Scientist: The target is a bacterial peptidyl-prolyl cis-trans isomerase: MPLSESDQPYIKTASGLEYRSLEEGQGEKPEASSTVTVHYMGCFEDGEQFDSSYDRDEPTTFPLSGVIPGWTEGLQLMSSGSKYQFRIPYDLGYGEAGYSGVIPPKATLYFEIELISFK

The starting binder is a nanobody: QVQLVESGGGMVQPGGSLRLSCAASGFTFSAYYMSWVRRAPGKGPEWVSTINYDGSRISYADSVKGRFTISRDNAKNTLYLQMNSLKPEDTALYYCARILLPSQKGGVDHWGQGTQVTVSS

The predicted pose of the binder on its target:
Amino acid sequence: MPLSESDQPYIKTASGLEYRSLEEGQGEKPEASSTVTVHYMGCFEDGEQFDSSYDRDEPTTFPLSGVIPGWTEGLQLMSSGSKYQFRIPYDLGYGEAGYSGVIPPKATLYFEIELISFK
Amino acid sequence: QVQLVESGGGMVQPGGSLRLSCAASGFTFSAYYMSWVRRAPGKGPEWVSTINYDGSRISYADSVKGRFTISRDNAKNTLYLQMNSLKPEDTALYYCARILLPSQKGGVDHWGQGTQVTVSS
């Protein structure tokens, strides 16, 4: 599943995280201590997908304290029902070392995330 | 309902070979990256190898590179580890692990019970 097309520019936060909204939800937003339920896909710069909850046809739940920093920050920008795209620089991902056998060193990661709910 | 069951461990002499299997059920096996992780006596978990969903990306720890081969059969929902030229330092409990991204490193989603490999004269 490729990233959805968008003509919107990415917005860069103070940390270097880049994001753009495809759909906006309403209401409160998660905090760093929240547990989120999402649909998501992740791909590398070349478009190769490395993970997708859509391919599993099942939302996935993550504690924001247990994910990469780009996710921790990014999910806090979203209300339930939002769909965002993120460009995550490696400092906010898996760093210079990467994640052996999973993510290459210094990888920029792209995610499309639909926030379903949180608690 | 997610189950990972490792098998194929045993006792071998140095230089020997073993093939580990991991039977997966309760999830769409072909949609996940899978890893082998091992725990030696008195030590924490050590990553061994990872394979992506179709086998097009494979990686190994330096300590096993050239000796171990990871593979998967998505039609049989089975992960494999072929271990050749075994050394005493390969003695460990070997686990099959399911990986979710964007979890932090060490954020293994599910593990099996493990299968014991003992390399001793």

How does it sit, numbering each chain sequentially rather than by an antibody scheme?

Colleague: The structures and binding effects here all come from computation, not experiment. The binder's CDR3 places P102 in a pocket lined by target F62, V67, I68, W71 and F111. CDR1 rests against target R56, and R57 in CDR2 forms a salt bridge with target E48.

Scientist: What happens to binding in the first round, with P102→R and G106→M?

Colleague: It likely drops sharply. No reliable bound arrangement emerges, so contacts cannot be compared. Burying arginine's charge in a hydrophobic pocket is a plausible cause, though the methionine may contribute. The starting design remains the parent sequence, on which edits are made.

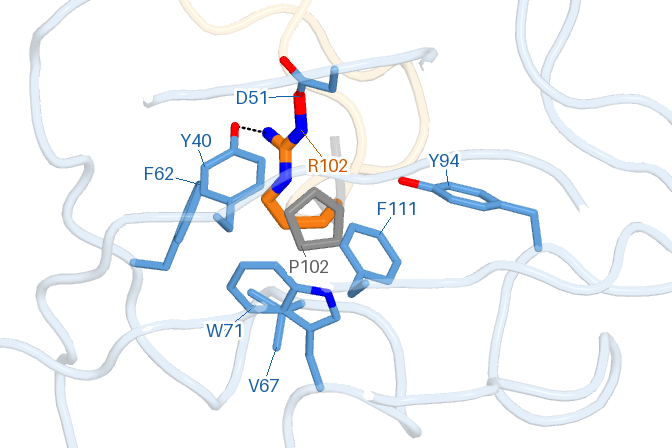
P102→R near target F62, V67 and W71, with the old side chain gray, the new one orange and target residues blue. These views use one predicted model apiece and draw its polar contacts as dashes; only those that persist from model to model count as bonds in the text.

Scientist: Describe how P102→I with S103→L binds compared with the parent sequence.

Colleague: It is predicted to bind more tightly. Isoleucine keeps the backbone hydrogen bonds to target I68 and Y94 and reaches target Y40. Leucine trades serine's backbone bond to target Y94 for contact with target F62. Fuller hydrophobic packing probably helps, though neither edit is isolated. Both enter the parent sequence.

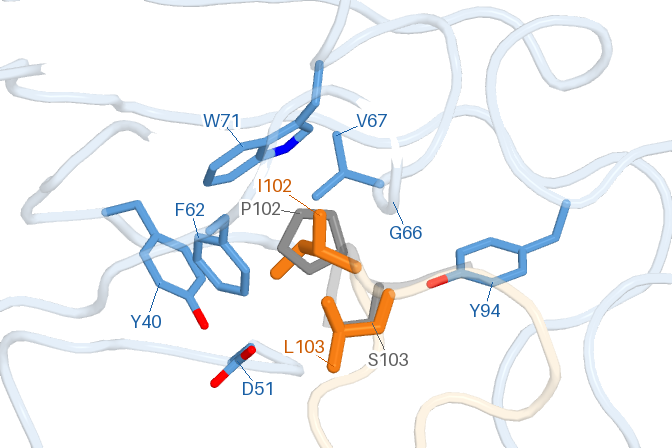
P102→I and S103→L near target Y40, F62 and Y94.

Scientist: If Y32→V and Y33→R were made, would the binder lose grip?

Colleague: Yes, its predicted grip would loosen greatly. Valine still meets target R56 but loses the hydrogen bond to it, while the new arginine bonds to target F50's backbone. Removing an aromatic face from target R56 while adding positive charge nearby may be the problem.

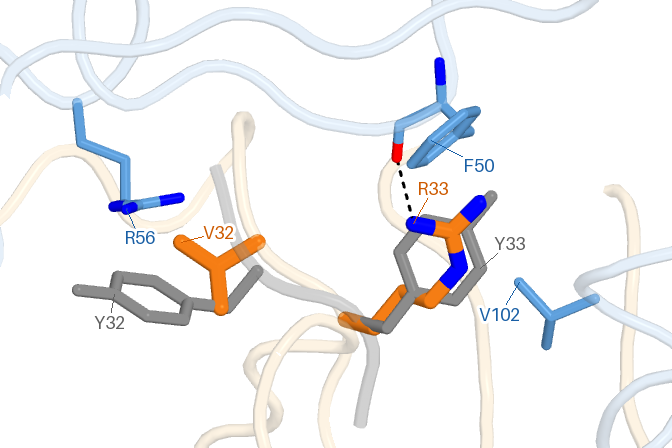
Y32→V and Y33→R near target F50, R56 and V102.

Scientist: What would you expect from Y32→L with Y53→T?

Colleague: Expect weaker binding. Leucine touches target R56 without tyrosine's hydrogen bond, and threonine loses the bond to target F50's backbone, making no lasting contact. Leucine may be a poor substitute for a ring against arginine's flat, charged end, but the edits cannot be separated.

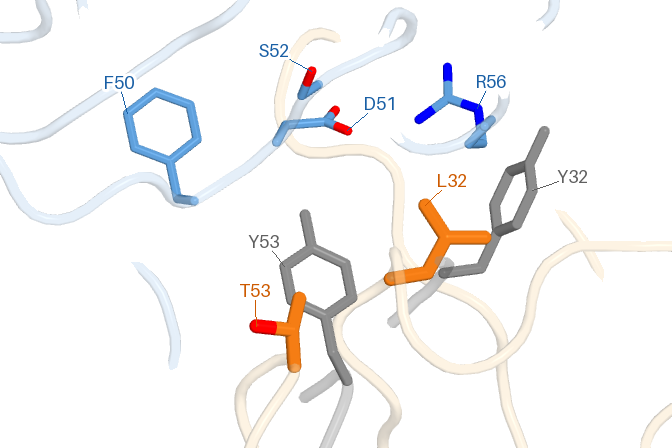
Y32→L and Y53→T near target F50 and R56.

Scientist: If we make L100→W and I102→V, do we lose affinity?

Colleague: Yes, predicted affinity falls. Tryptophan keeps target F62 and adds target T60. Valine touches the same pocket residues as isoleucine but loses the backbone bond to target Y94. The smaller side chain may underfill the pocket, or the tryptophan may displace the loop.

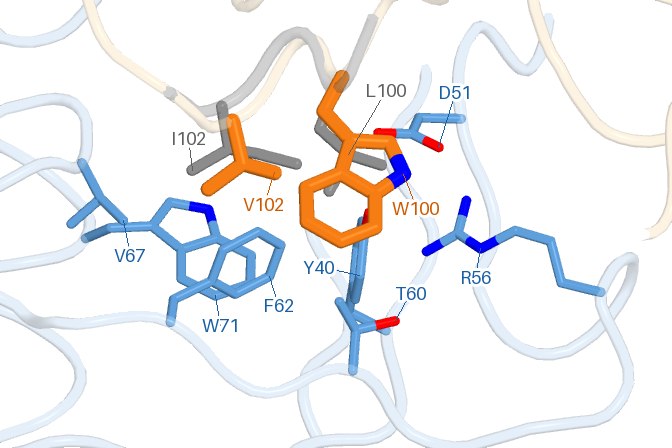
L100→W and I102→V near target T60, F62 and W71.

Scientist: Could I102→Y cost the binder some grip?

Colleague: Yes, the modelled grip loosens greatly. Tyrosine reaches target T60 but loses target F111 and the backbone bond to target Y94. Binder L100 and L103 also come away from target F62. This lone edit suggests that a large, polar-tipped ring fits poorly and unsettles its neighbours.

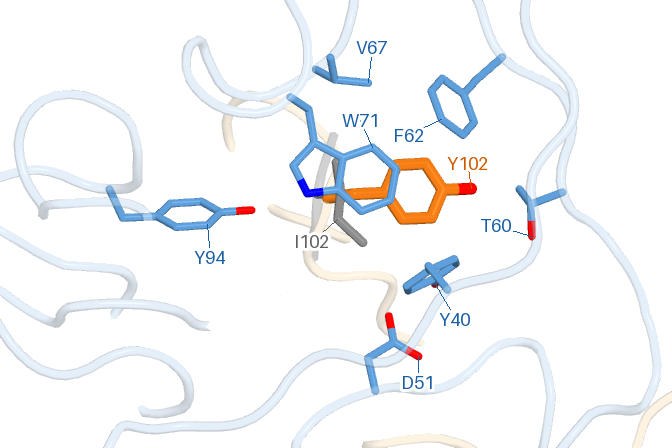
I102→Y near target T60, F62 and Y94.

Scientist: What happens to binding with L101→F?

Colleague: It likely goes down. Both side chains lie against target F50 and V102, but phenylalanine gives up target Y99 while gaining target D51 and I103. Leucine's branched shape may suit this hollow better than a rigid ring.

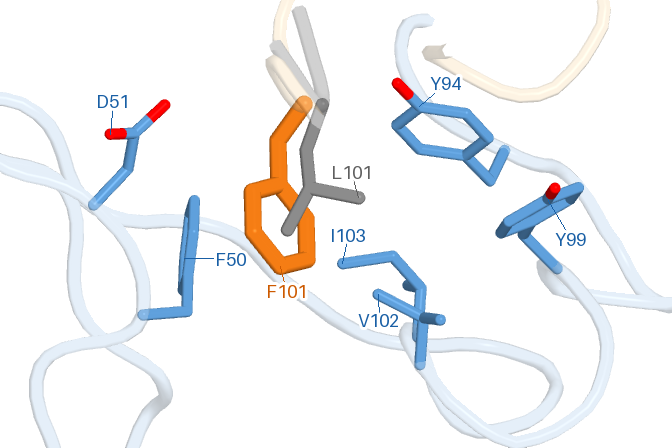
L101→F near target F50, Y99 and V102.

Scientist: How does Y32→F with Y33→L compare with the parent sequence?

Colleague: It is predicted to bind about equally, so the parent stays. Phenylalanine remains against target R56 without the hydrogen bond, and leucine preserves the contact with target V102. This suggests the binder can spare the hydroxyl at 32 and the ring at 33.

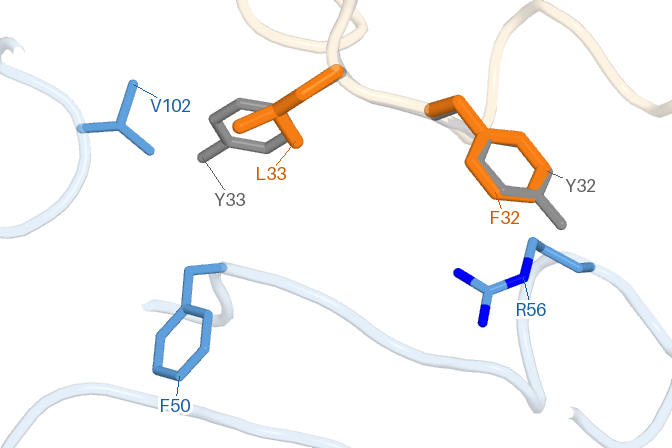
Y32→F and Y33→L near target F50, R56 and V102.

Scientist: Would A31→G with Q104→L loosen the grip?

Colleague: No, the computed grip tightens. Glycine largely withdraws from target R56. Leucine loses glutamine's hydrogen bond to target V67's backbone, but keeps the backbone bond to target G66 and extends its packing to target I68. A nonpolar side chain plausibly suits that hydrophobic rim, although glycine could contribute. Both edits join the parent sequence.

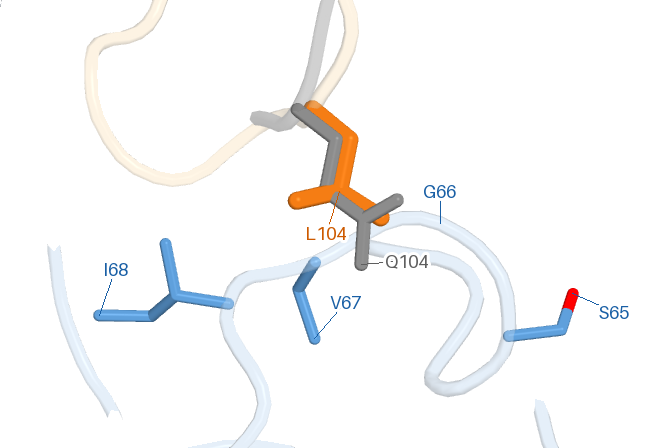
Q104→L near target G66, V67 and I68.

Scientist: What should we expect from G31→W?

Colleague: Weaker binding, probably. Glycine only grazes target R56, whereas tryptophan lies against target R56 and E58. The added contact does not explain the loss; perhaps the ring keeps water from those charged groups.

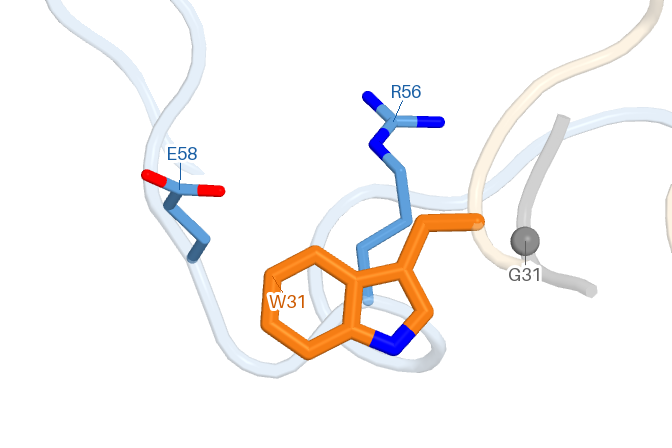
G31→W near target R56 and E58.

Scientist: Do we lose affinity with G106→S?

Colleague: Yes, affinity is predicted to fall. The backbone bond to target Y99 survives, but binder I102 loses target Y40 and binder L103 loses target F62. Glycine may permit a loop shape that seats those side chains.

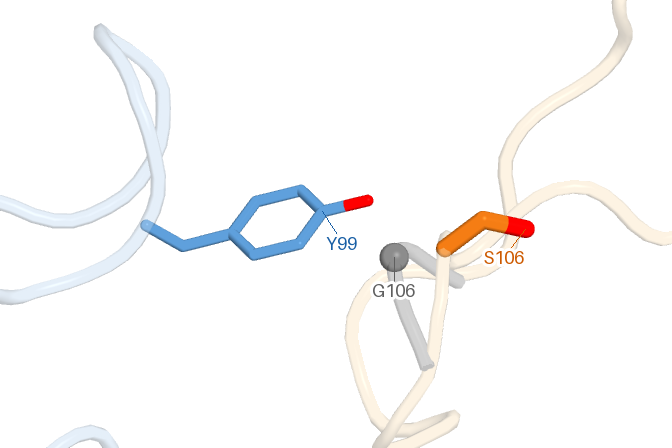
G106→S near target Y99.

Scientist: Could I99→V with L100→I cost some grip?

Colleague: Yes, the modelled grip loosens. Binder residue 99 only brushes target Y99 either way. Isoleucine at 100 keeps target F62 but loses target T60, and binder I102 loses target Y40. Branching nearer the backbone at 100 may spoil the fit, though valine could also alter the loop's support.

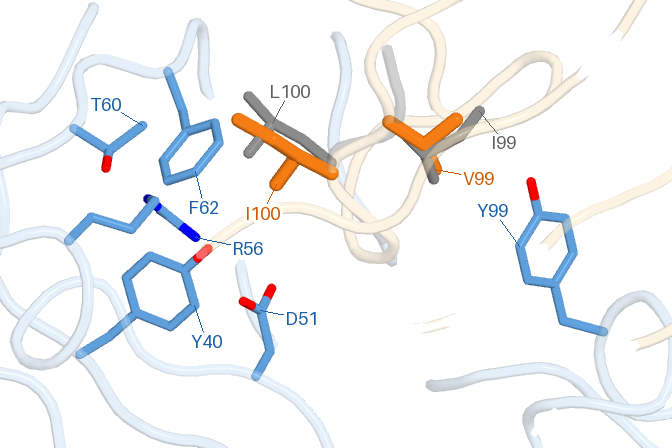
I99→V and L100→I near target T60, F62 and Y99.

Scientist: What happens to binding in a round with I102→L and L104→Y?

Colleague: It likely stays about level, and the parent sequence is kept. Leucine retains the pocket's aromatic contacts but loses target V67 and the backbone bonds to target I68 and Y94. Tyrosine holds target G66 while losing target V67 and I68. New contacts elsewhere, including binder L103 against target P63, might compensate.

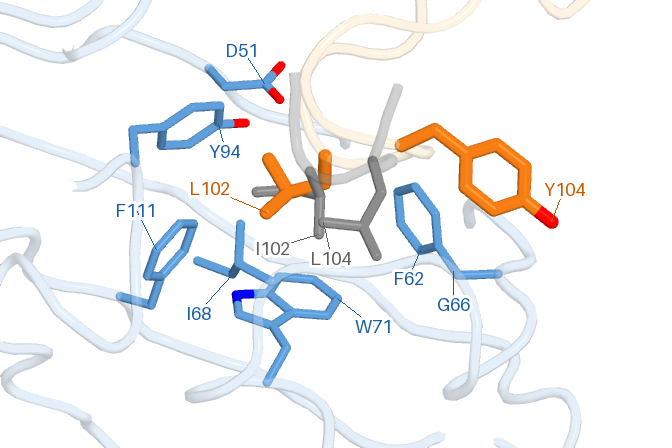
I102→L and L104→Y near target F62, G66 and W71.

Scientist: Describe how Y53→P binds relative to the parent sequence.

Colleague: More tightly, by prediction, so it is carried forward. In this parent, tyrosine merely skims target Q49 and F50, and proline makes no persistent contact. Binder L101 gains target D51, while binder Y33 loses target F50. These contacts offer no clear explanation; proline may steady CDR2.

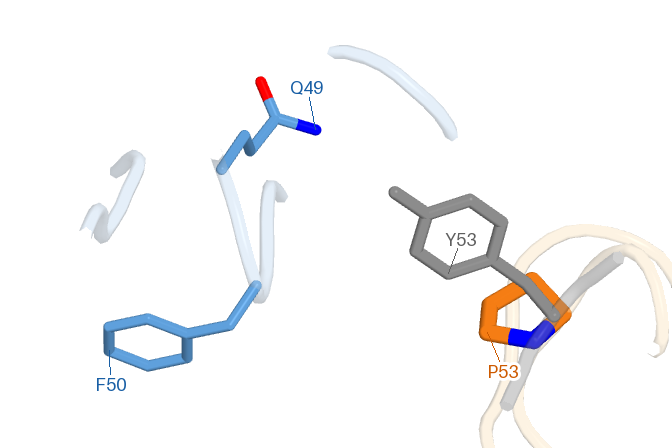
Y53→P near target Q49 and F50.

Scientist: If I102→W and G106→Y were made, would the binder lose grip?

Colleague: Yes, a large loss is predicted. Tryptophan adds a hydrogen bond to target Y40 but loses target F111, and binder L100 and L103 leave target F62. Tyrosine keeps the backbone bond to target Y99. As with I102→Y, a bulky ring may crowd the pocket, and replacing glycine may add strain.

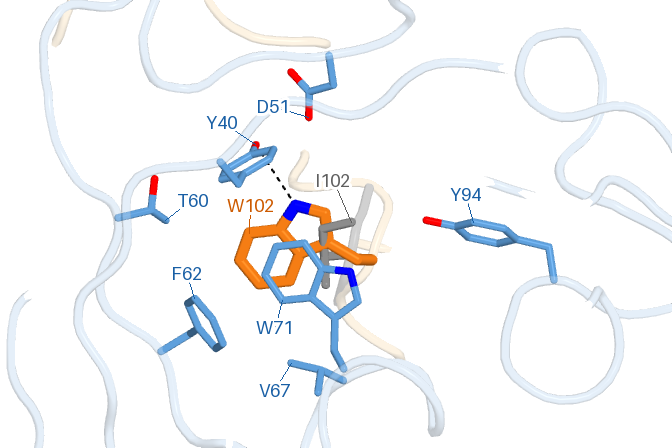
I102→W near target Y40, F62 and W71.

Scientist: What would you expect from T28→E?

Colleague: Expect roughly unchanged binding, so the edit is not kept. Both residues only skirt target R56, and glutamate forms no salt bridge with it despite the opposite charge.

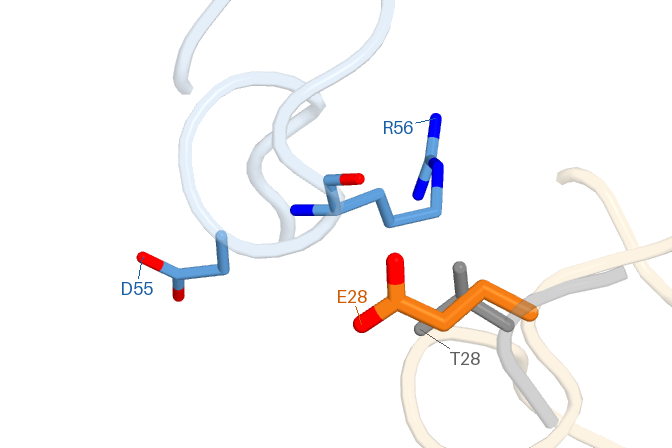
T28→E near target D55 and R56.

Scientist: Which design is best overall?

Colleague: The one carrying A31→G, Y53→P, P102→I, S103→L and Q104→L. It has a confidently modelled interface and is predicted to bind far better than the start: QVQLVESGGGMVQPGGSLRLSCAASGFTFSGYYMSWVRRAPGKGPEWVSTINPDGSRISYADSVKGRFTISRDNAKNTLYLQMNSLKPEDTALYYCARILLILLKGGVDHWGQGTQVTVSS

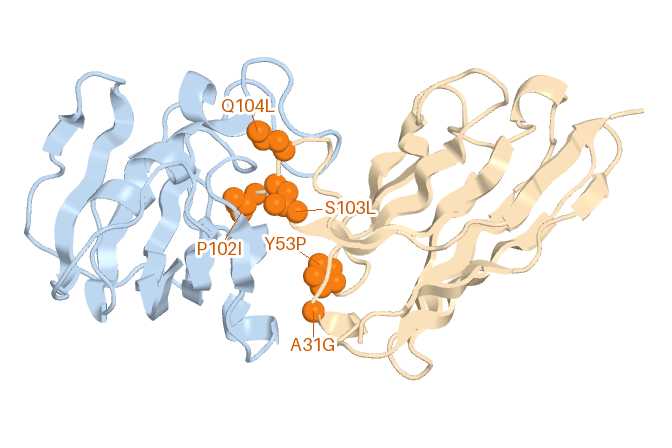
The final complex, with the target pale blue, the binder pale orange and side chains that differ from the start as orange spheres.

Scientist: What does this target want from a binder?

Colleague: The predictions favor medium-sized aliphatic side chains across binder positions 100 to 104: isoleucine at 102 in the aromatic pocket, with leucines around it. Leucine at 102 is tolerated, at least alongside tyrosine at 104. Backbone hydrogen bonds to target G66, I68, Y94 and Y99 hold the loop, and glycine is preferred at binder position 106.

Outside CDR3, they favor a small residue at 31, proline at 53 and probably an aromatic ring at 32 against target R56. They argue against large rings at binder positions 31, 101 and 102 and, from paired edits only, against arginine at 33 or 102. Extra contact alone is no sign of better predicted binding, especially when it pulls neighbouring leucines off target F62.